Fitting an antibody to an acidic patch on a Streptomyces protein

A methionine sits at the end of a helix, a greasy side chain in a neighborhood rich in acids. It belongs to our target, a peptidoglycan binding-like domain-containing protein from Streptomyces. The binder is an antibody Fv, a pair of heavy-chain and light-chain variable domains.

Target sequence: MLTSRRARPLAALVLAASTLGTLLATAPQASASEYRSACFDSVGTRRSANGWLIPARNFQYGSTGVCVRELQSDVASIMGIDPADWPFVDGVFGTKTDDYIKEFQRQHHLIVDGVVGPNTWEALISRTTD

Starting design: VH: QVQLQESGPGLVKPSETLSLTCTVSGFSVKFYFLHWVRQAPGKGLEWLGVISLDGKTIYNTPFTSRLTISVDTSKNQFSLKLSSVTAADTAVYYCARTMFRALYHWGQGTLVTVSS VL: EIVLTQSPDFQSVTPKEKVTITCRASQSVSNKLHWYQQKPDQSPKLLIKHASTLQSGIPSRFSGSGSGTDFTLTINSLEAEDAATYYCQQSQSYPLTFGQGTKLEIK

Modelled complex:
């Protein structure tokens, strides 16, 4: 069935801590793994209009970095592109990333400008949590 | 609503080329992997091939010399051509779209009979 | 090419019984194994993707399990509407391949 829409995308699904030596985790995490947590750490966070925790900066054609990896991973997942078929989550917001973000914005009735701002971030994050 | 619909001649003569078009709505063919699958009467499903986002095709091995899959972004359609057909090519032909390489959206299928 | 072999080819089943269908791959497909239902004169319908993820709108009596080479589709408490042919499909590598199918009929 449908995924949870909770506004708790903090940290990747964390490992539960154990003093027994066989477990390395502190607690389970249900969010996009290394990219989302690293993106939040890199640029900080803000709240979207509906209360979702989202990255504090906008991204667009020409942007680079771990938050670009996060948004690339999110849009590929939402559009159902198998990782083996999508050649890269490479952290470079080029023409292909721009095309896909605009298509995502169109499909979700957002402003089609290729800019991942608060509303586009919320749409990406809320559909990839859990 | 995602929809796919096959169209084309239902009867094709041996040695000729089978030509089908899949018309889609609810998505743009530009952004998705698009597949053809067929099913001979009373038999199982047979994957024919796929066209990727950049127009690259991958065909199932028996069809590499006879099969062409192409896309027309301006019409939001993709097509299949199978040359030099025989009675063995009689089948219901399906177009489909994947989610994570699972064939999630299917057309209703169209029967093509290869007969003199 | 990865060959998928289903078992059984055919089964006649009493309503409310549990049905198990297996799919064996000629080499590992990890969890990249999907299950379809096809009723007469209809297109296939995706039931389960990635071995165990039940698709939206599919009754909870359907479940899937397995990884690697051995996979199982289970129907708990069969309903009359479940009479159909069931196919597995792997997506680990191209060409994509299907099992030969398992036909279920109601007694």
């Amino acid at each position: 069935m449908l995924t949870s829409r909770r506004a708790r995308p903090l940290a990747a699904l964390v490992l539960a801590a154990s003093t027994l030596g066989t477990l390395l985790a502190t607690a389970p995490q249900a969010s996009a793994s290394e990219y989302r947590s690293a993106c939040f750490d890199s640029v900080g966070t803000r709240r979207s209009a509906n209360g979702w925790l989202i990255p504090a900066r906008n991204f667009q054609y020409g942007s680079t970095g771990v938050c670009v990896r996060e948004l690339q991973s999110d849009v590929a997942s939402i559009m159902g592109i198998d990782p083996a078929d999508w050649p890269f989550v490479d952290g470079v917001f080029g023409t292909k990333t721009d095309d896909y973000i605009k298509e995502f914005q169109r499909q979700h009735h957002l402003i089609v400008d290729g800019v991942v701002g608060p509303n586009t971030w919320e749409a990406l994050i809320s559909r990839t949590t859990d | 609503q995602v929809q796919l619909q096959e169209s084309g001649p239902g009867l094709v003569k041996p040695s000729e080329t089978l030509s089908l078009t899949c018309t889609v709505s609810g998505f743009s063919v530009k952004f998705y992997f698009l597949h053809w699958v067929r099913q001979a009467p009373g038999k199982g499903l047979e994957w024919l091939g796929v066209i990727s986002l950049d127009g690259k095709t991958i065909y199932n091995t028996p069809f590499t010399s006879r099969l062409t899959i192409s896309v027309d972004t301006s019409k939001n359609q993709f097509s299949l051509k199978l040359s030099s057909v025989t009675a063995a090519d009689t089948a219901v032909y399906y177009c489909a779209r994947t989610m994570f390489r699972a064939l999630y959206h299917w057309g209703q299928g169209t029967l093509v009979t290869v007969s003199s | 090419e990865i060959v998928l072999t289903q078992s059984p080819d055919f089964q006649s089943v009493t309503p409310k019984e549990k049905v198990t269908i297996t799919c064996r791959a000629s080499q590992s497909v990890s969890n990249k194994l999907h299950w379809y239902q096809q009723k007469p004169d209809q297109s296939p319908k995706l039931l389960i993707k990635h071995a165990s993820t039940l698709q939206s709108g599919i009754p909870s009596r359907f479940s899937g399990s397995g990884s690697g080479t051995d996979f199982t589709l289970t129907i708990n408490s069969l309903e009359a509407e479940d009479a159909a042919t069931y196919y597995c499909q792997q997506s680990q590598s191209y060409p994509l391949t299907f099992g030969q199918g398992t036909k279920l009929e109601i007694k």

Every structure and binding verdict here comes from computation, not experiment. Residues are numbered sequentially along each chain, not by an antibody scheme. Each trial alters the reference, the best design so far, and is compared with it.

What is the predicted net effect of heavy-chain L53D + light-chain L54I? Heavy-chain L53, in CDR-H2, grazes target Y100, while light-chain L54 has no steady contact.

Prediction: A large net loss in binding, with no reliable placement of the antibody. A new negative charge may be unwelcome near this acidic surface, though neither change is tested alone.

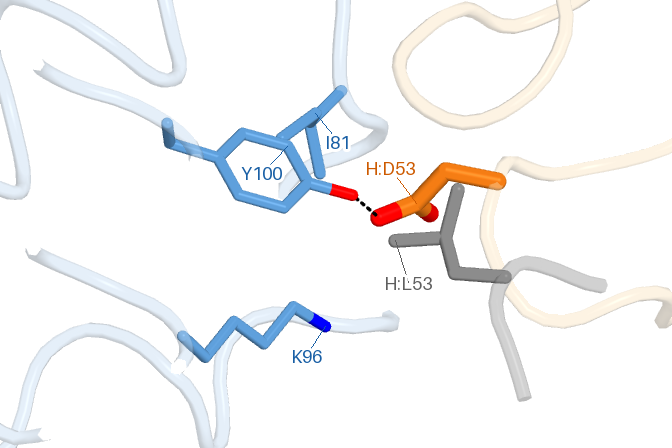
Heavy-chain L53D, with the old side chain gray, the new one orange, and target I81, K96 and Y100 blue. Each close-up shows one of several predicted models, with close polar atoms joined by dashes; the text counts only contacts that most of the models share.

Would heavy-chain Y32D+F33L+L53G hurt modelled binding? In CDR-H1, Y32 rests against target M79 and hydrogen-bonds to target Q107, and F33 lies against target D85. L53 brushes target Y100.

Prediction: Yes, it should hurt badly, and no convincing complex forms. Losing two neighboring aromatic rings may remove too much contact surface.

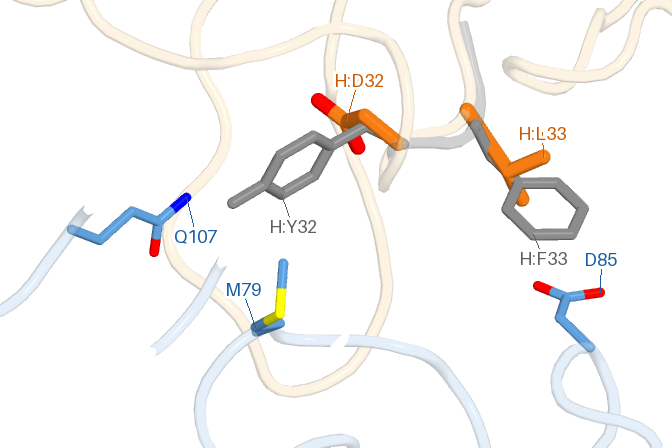
Heavy-chain Y32D+F33L, overlaid on the earlier pose, with target M79, D85 and Q107.

Is predicted binding better after heavy-chain F33R+L53T+F100N, or not? F33 meets target D85, and L53 skims target Y100. In CDR-H3, F100 covers target S77, G80 and I81, sharing a backbone hydrogen bond with that glycine.

Prediction: Better, yes, and this becomes the reference. Heavy-chain R33 forms salt bridges with target D82 and D85, T53 grazes target D85, and N100 keeps the backbone bond. As the pose shifts, heavy-chain S28 gains a hydrogen bond to target E103, and Y32 adds contacts with target I81 and the M79 backbone. The heavy chain gives up salt bridges from D54 to target K96 and R101 to target D85, plus F31's hydrogen bond to target Y100. Pairing arginine with two acids plausibly drives the gain, but the three changes share the credit.

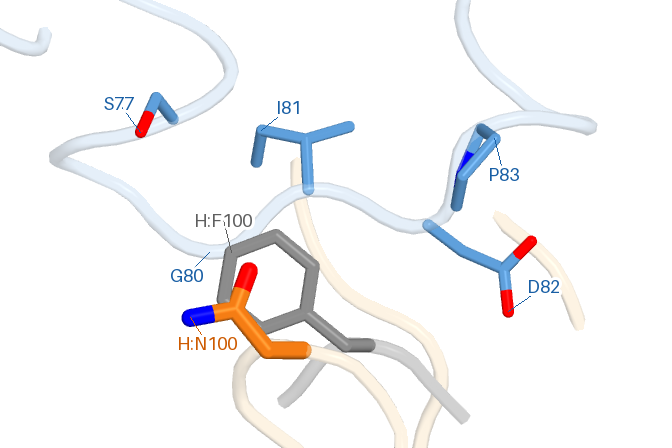
Heavy-chain F100N with target S77, G80, I81, D82 and P83.

What happens to computed binding with heavy-chain F27D+F31P? In CDR-H1, F27 just reaches target E103 and Q107, while F31 lies along a target helix at D99, Y100 and E103.

Prediction: Binding gets much weaker, with no dependable pose. Proline removes the aromatic face and restricts the backbone, either of which could unsettle the loop, as could the added acid.

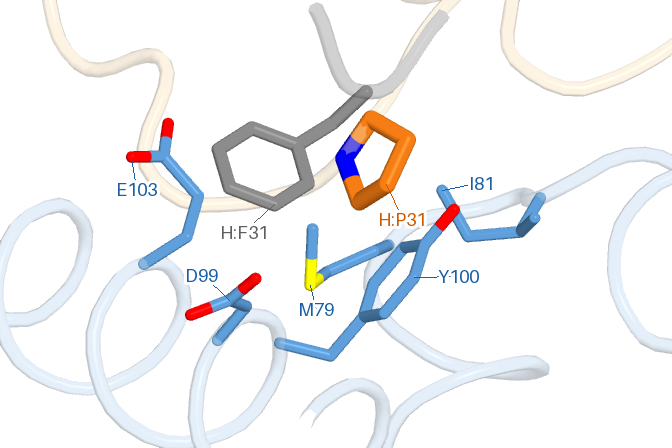
Heavy-chain F31P, overlaid on the earlier pose, with target M79, D99, Y100 and E103.

Should I prioritize heavy-chain I58T + light-chain L96Y when choosing binders to make? Neither old residue, in CDR-H2 and CDR-L3 respectively, touches the target consistently.

Prediction: Yes, expected binding rises, and both changes join the reference. The pose shifts, but neither new side chain makes steady contact, so the contacts do not explain the gain.

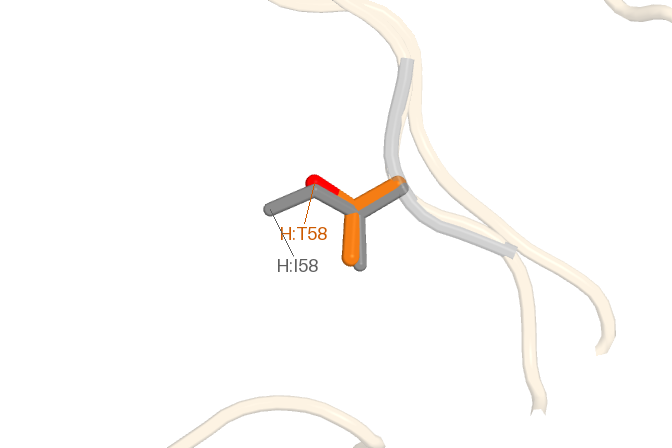
Heavy-chain I58T, with the two binders overlaid and no target residue close enough to draw.

Does heavy-chain M99E+Y104A sacrifice predicted binding strength? In CDR-H3, M99 presses against target M79 and G80, while Y104 has no lasting contact.

Prediction: No, strength improves, and the reference takes both changes. Heavy-chain E99 only brushes target G80. In the shifted pose, heavy-chain N100 and R101 settle against target P83, and N100 loses its packing against target G80. The benefit may come from reseating the loop.

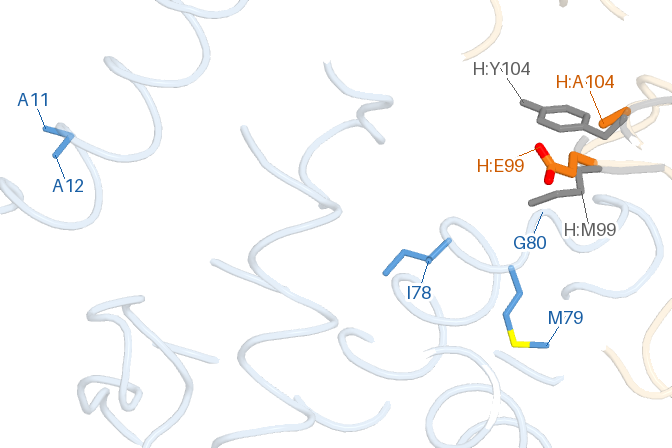
Heavy-chain M99E+Y104A with target A11, A12, I78, M79 and G80.

What is the modelled net effect of heavy-chain F31L + light-chain Y96K? The phenylalanine nestles among target M79, D99, Y100 and E103, and the tyrosine now grazes target D82.

Prediction: A large net loss in binding. Heavy-chain L31 keeps the helix contacts but misses target M79, and light-chain K96 makes no steady contact. New hydrogen bonds appear, yet heavy-chain Y32 loses its bond to the target M79 backbone, and CDR-H3 loses some packing at target D82 and P83. Leucine may be too small here, though the lysine could also contribute.

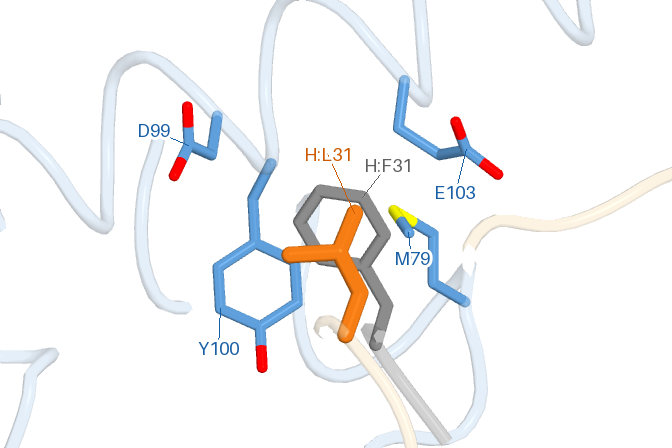
Heavy-chain F31L with target M79, D99, Y100 and E103.

Would heavy-chain S28Y+F31N+Y32Q be expected to hurt binding? S28 has a backbone hydrogen bond with target E103. F31 and Y32 both touch target M79, and Y32 also reaches target I81 and Q107.

Prediction: Yes, severely, leaving no credible docking. Small polar amides probably cannot replace two rings around a methionine.

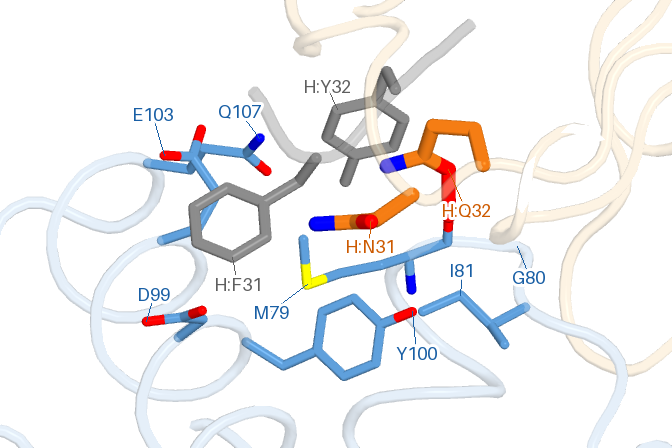
Heavy-chain F31N+Y32Q with target M79, I81, Y100, E103 and Q107.

Is computed binding better after heavy-chain Y32K + light-chain L54Y, or not? The old tyrosine contacts target M79, I81 and Q107, while the leucine has no steady partner.

Prediction: No, it is far worse, and the pose is uncertain. Lysine lacks the ring and hydroxyl, suggesting that positive charge does not suit every position facing this acidic site.

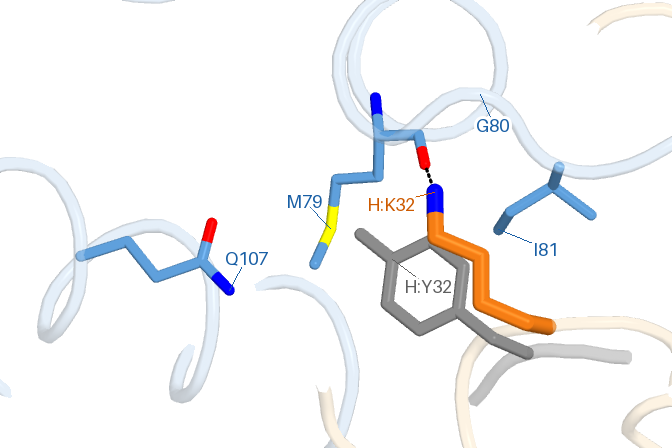
Heavy-chain Y32K with target M79, G80, I81 and Q107.

What happens to predicted binding with heavy-chain G26A+F31N+R97H? G26 lightly touches target Q107, R97 skims target M79, and F31 spans that methionine and the neighboring helix.

Prediction: Binding weakens sharply, with no trustworthy complex. The missing ring is a likely cause, although the other changes could distort their loops.

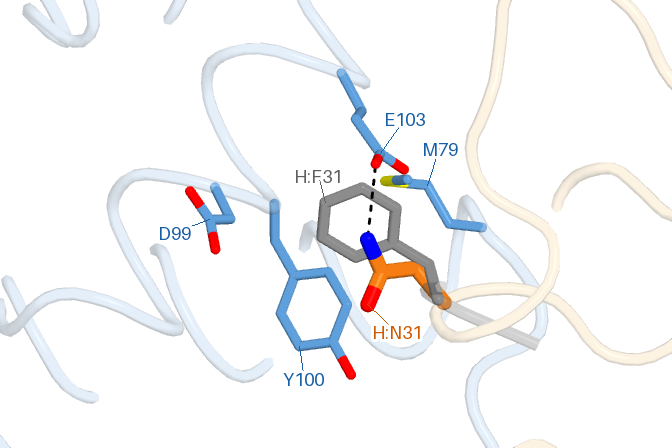
Heavy-chain F31N with target M79, D99, Y100 and E103.

Should I put heavy-chain K30E+F31Y+N100S high on the list to make? K30 forms a salt bridge with target D99, F31 touches target M79 and the helix beside it, and N100 contacts target G80 and P83.

Prediction: No, expected binding falls steeply. The pose moves, and heavy-chain E30 loses the bridge, Y31 loses target M79, and S100 keeps only the backbone bond to target G80. Reversing the charge beside an aspartate is a plausible part of the cost.

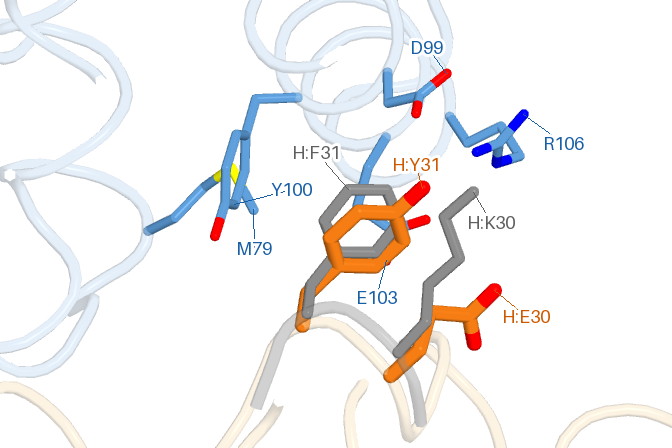
Heavy-chain K30E+F31Y with target M79, D99, Y100, E103 and R106.

Does heavy-chain F31S+N100Y+R101Y sacrifice modelled strength? F31 sits against target M79 and the adjacent helix, and N100 meets target G80 and P83. R101 lies along target D82 and P83, forming a salt bridge with the aspartate.

Prediction: Yes, a great deal, and no reliable pose emerges. Removing both a ring and a charge pair probably weakens two parts of the interface at once.

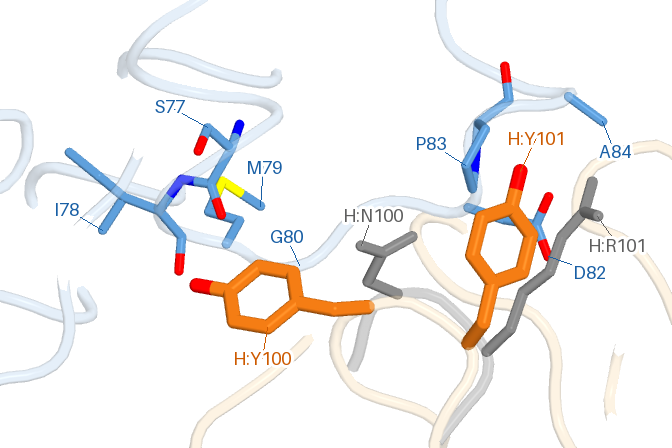
Heavy-chain N100Y+R101Y, overlaid on the earlier pose, with target G80, D82, P83 and neighbors.

What net effect is computed for heavy-chain Y32V+N100Q? Y32 hydrogen-bonds to target Q107 and the M79 backbone, while N100 contacts target G80 and P83.

Prediction: A large net loss in binding, without a convincing placement. Valine seems the likelier culprit, since it is short and its side chain cannot hydrogen-bond, but it is not tested alone.

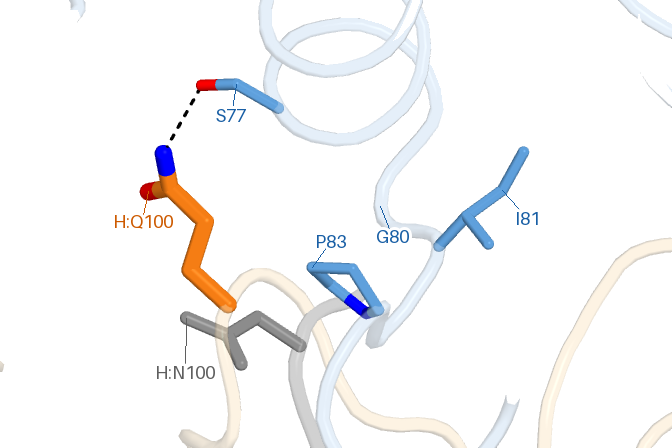
Heavy-chain N100Q with target S77, G80, I81 and P83.

Would heavy-chain T53D+E99K hurt the predicted grip? T53 only grazes target D85, as E99 does target G80.

Prediction: Yes, greatly. Heavy-chain D53 puts a negative charge close to target D85, K99 brushes target I78 and G80, and N100 loses target P83. Repulsion would fit both trials with aspartate at heavy-chain 53, though a disturbed CDR-H3 may matter too.

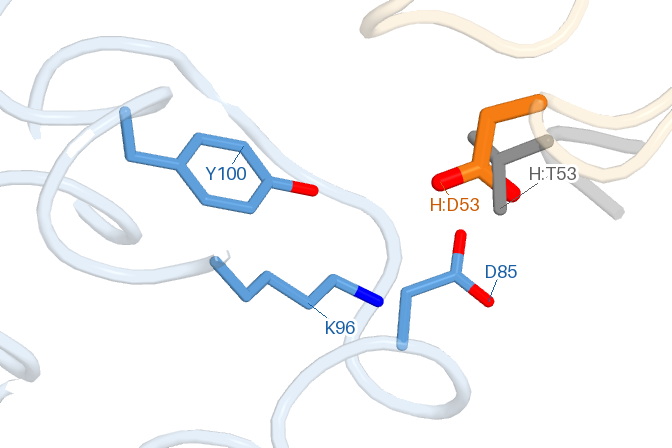
Heavy-chain T53D with target D85, K96 and Y100.

Is modelled binding better after heavy-chain F31W+Y32W, or not? Both existing rings touch target M79, and between them they reach target I81, D99, Y100, E103 and Q107.

Prediction: No, it is much worse, and the antibody cannot be placed with confidence. Being aromatic is apparently not enough, and two tryptophans may be too bulky.

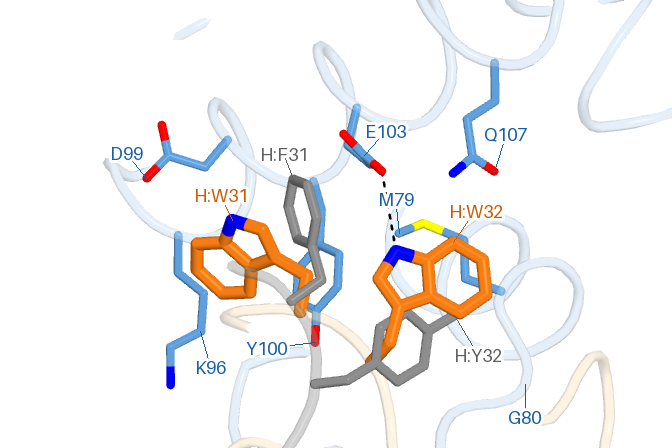
Heavy-chain F31W+Y32W with target M79, D99, Y100, E103 and Q107.

What happens to expected binding with heavy-chain F31R+N100M+R101M? F31 touches target M79, D99, Y100 and E103, while N100 and R101 hold the target loop at G80, D82 and P83.

Prediction: Binding gets far weaker, with no settled pose. Despite the nearby acids, arginine may be a poor substitute for the ring, and methionine cannot form the salt bridge to target D82.

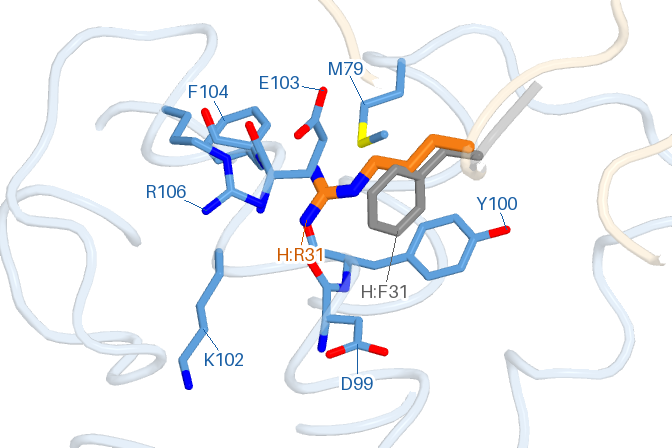
Heavy-chain F31R, overlaid on the earlier pose, with target M79, D99, Y100, E103 and neighbors.

Should I prioritize heavy-chain R33K+T53S+N100F? R33 bridges target D82 and D85, T53 skims target D85, and N100 meets target G80 and P83.

Prediction: No, computed binding drops a long way. Heavy-chain K33 pairs only with target D85, and S53 has no steady contact. Heavy-chain F100 regains its original packing, but Y32 loses target I81 and the bond to the M79 backbone, and R101 loses target P83. Lysine's single amino group may span two acids less well than arginine's broad tip.

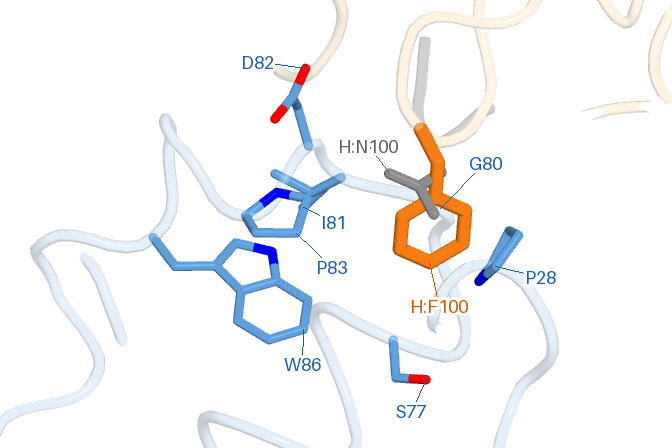
Heavy-chain N100F with target S77, G80, I81, P83 and neighbors.

The best design overall is the reference from the sixth trial, predicted to bind far better than the start and with a confidently modelled interface. It carries heavy-chain F33R+L53T+I58T+M99E+F100N+Y104A and light-chain L96Y.

Final design: VH: QVQLQESGPGLVKPSETLSLTCTVSGFSVKFYRLHWVRQAPGKGLEWLGVISTDGKTTYNTPFTSRLTISVDTSKNQFSLKLSSVTAADTAVYYCARTENRALAHWGQGTLVTVSS VL: EIVLTQSPDFQSVTPKEKVTITCRASQSVSNKLHWYQQKPDQSPKLLIKHASTLQSGIPSRFSGSGSGTDFTLTINSLEAEDAATYYCQQSQSYPYTFGQGTKLEIK

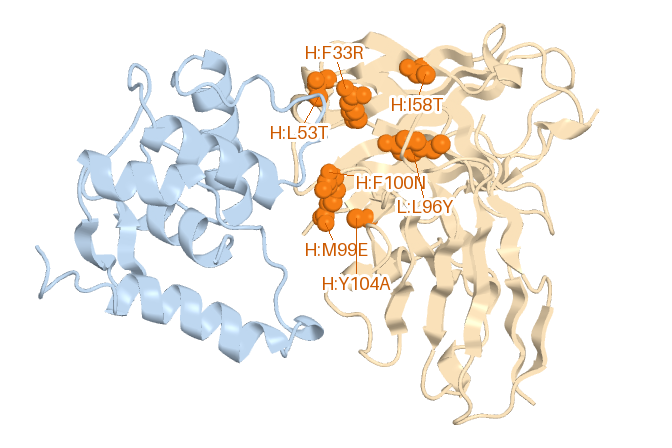
The whole complex, with the target pale blue, the binder pale orange, and side chains that differ from the start as orange spheres.

The predictions favor an interface carried by two heavy-chain loops. In CDR-H1, they favor phenylalanine at 31 against target M79 and the neighboring helix, and tyrosine at 32 to touch target M79 and I81 while hydrogen-bonding to target Q107 and the M79 backbone. Positive charges flank those rings, with heavy-chain K30 facing target D99 and R33 reaching target D82 and D85. Heavy-chain S28 adds a backbone hydrogen bond with target E103.

In CDR-H3, they favor a compact asparagine at 100, bonded backbone to backbone with target G80, and arginine at 101 paired with target D82. Both rest against target P83.

The predictions argue against acids at heavy-chain 30 and 53, against losing either contacting arginine, and against replacing the rings at heavy-chain 31 and 32, even with other aromatics. Because every trial combines changes, each single-position preference remains an inference.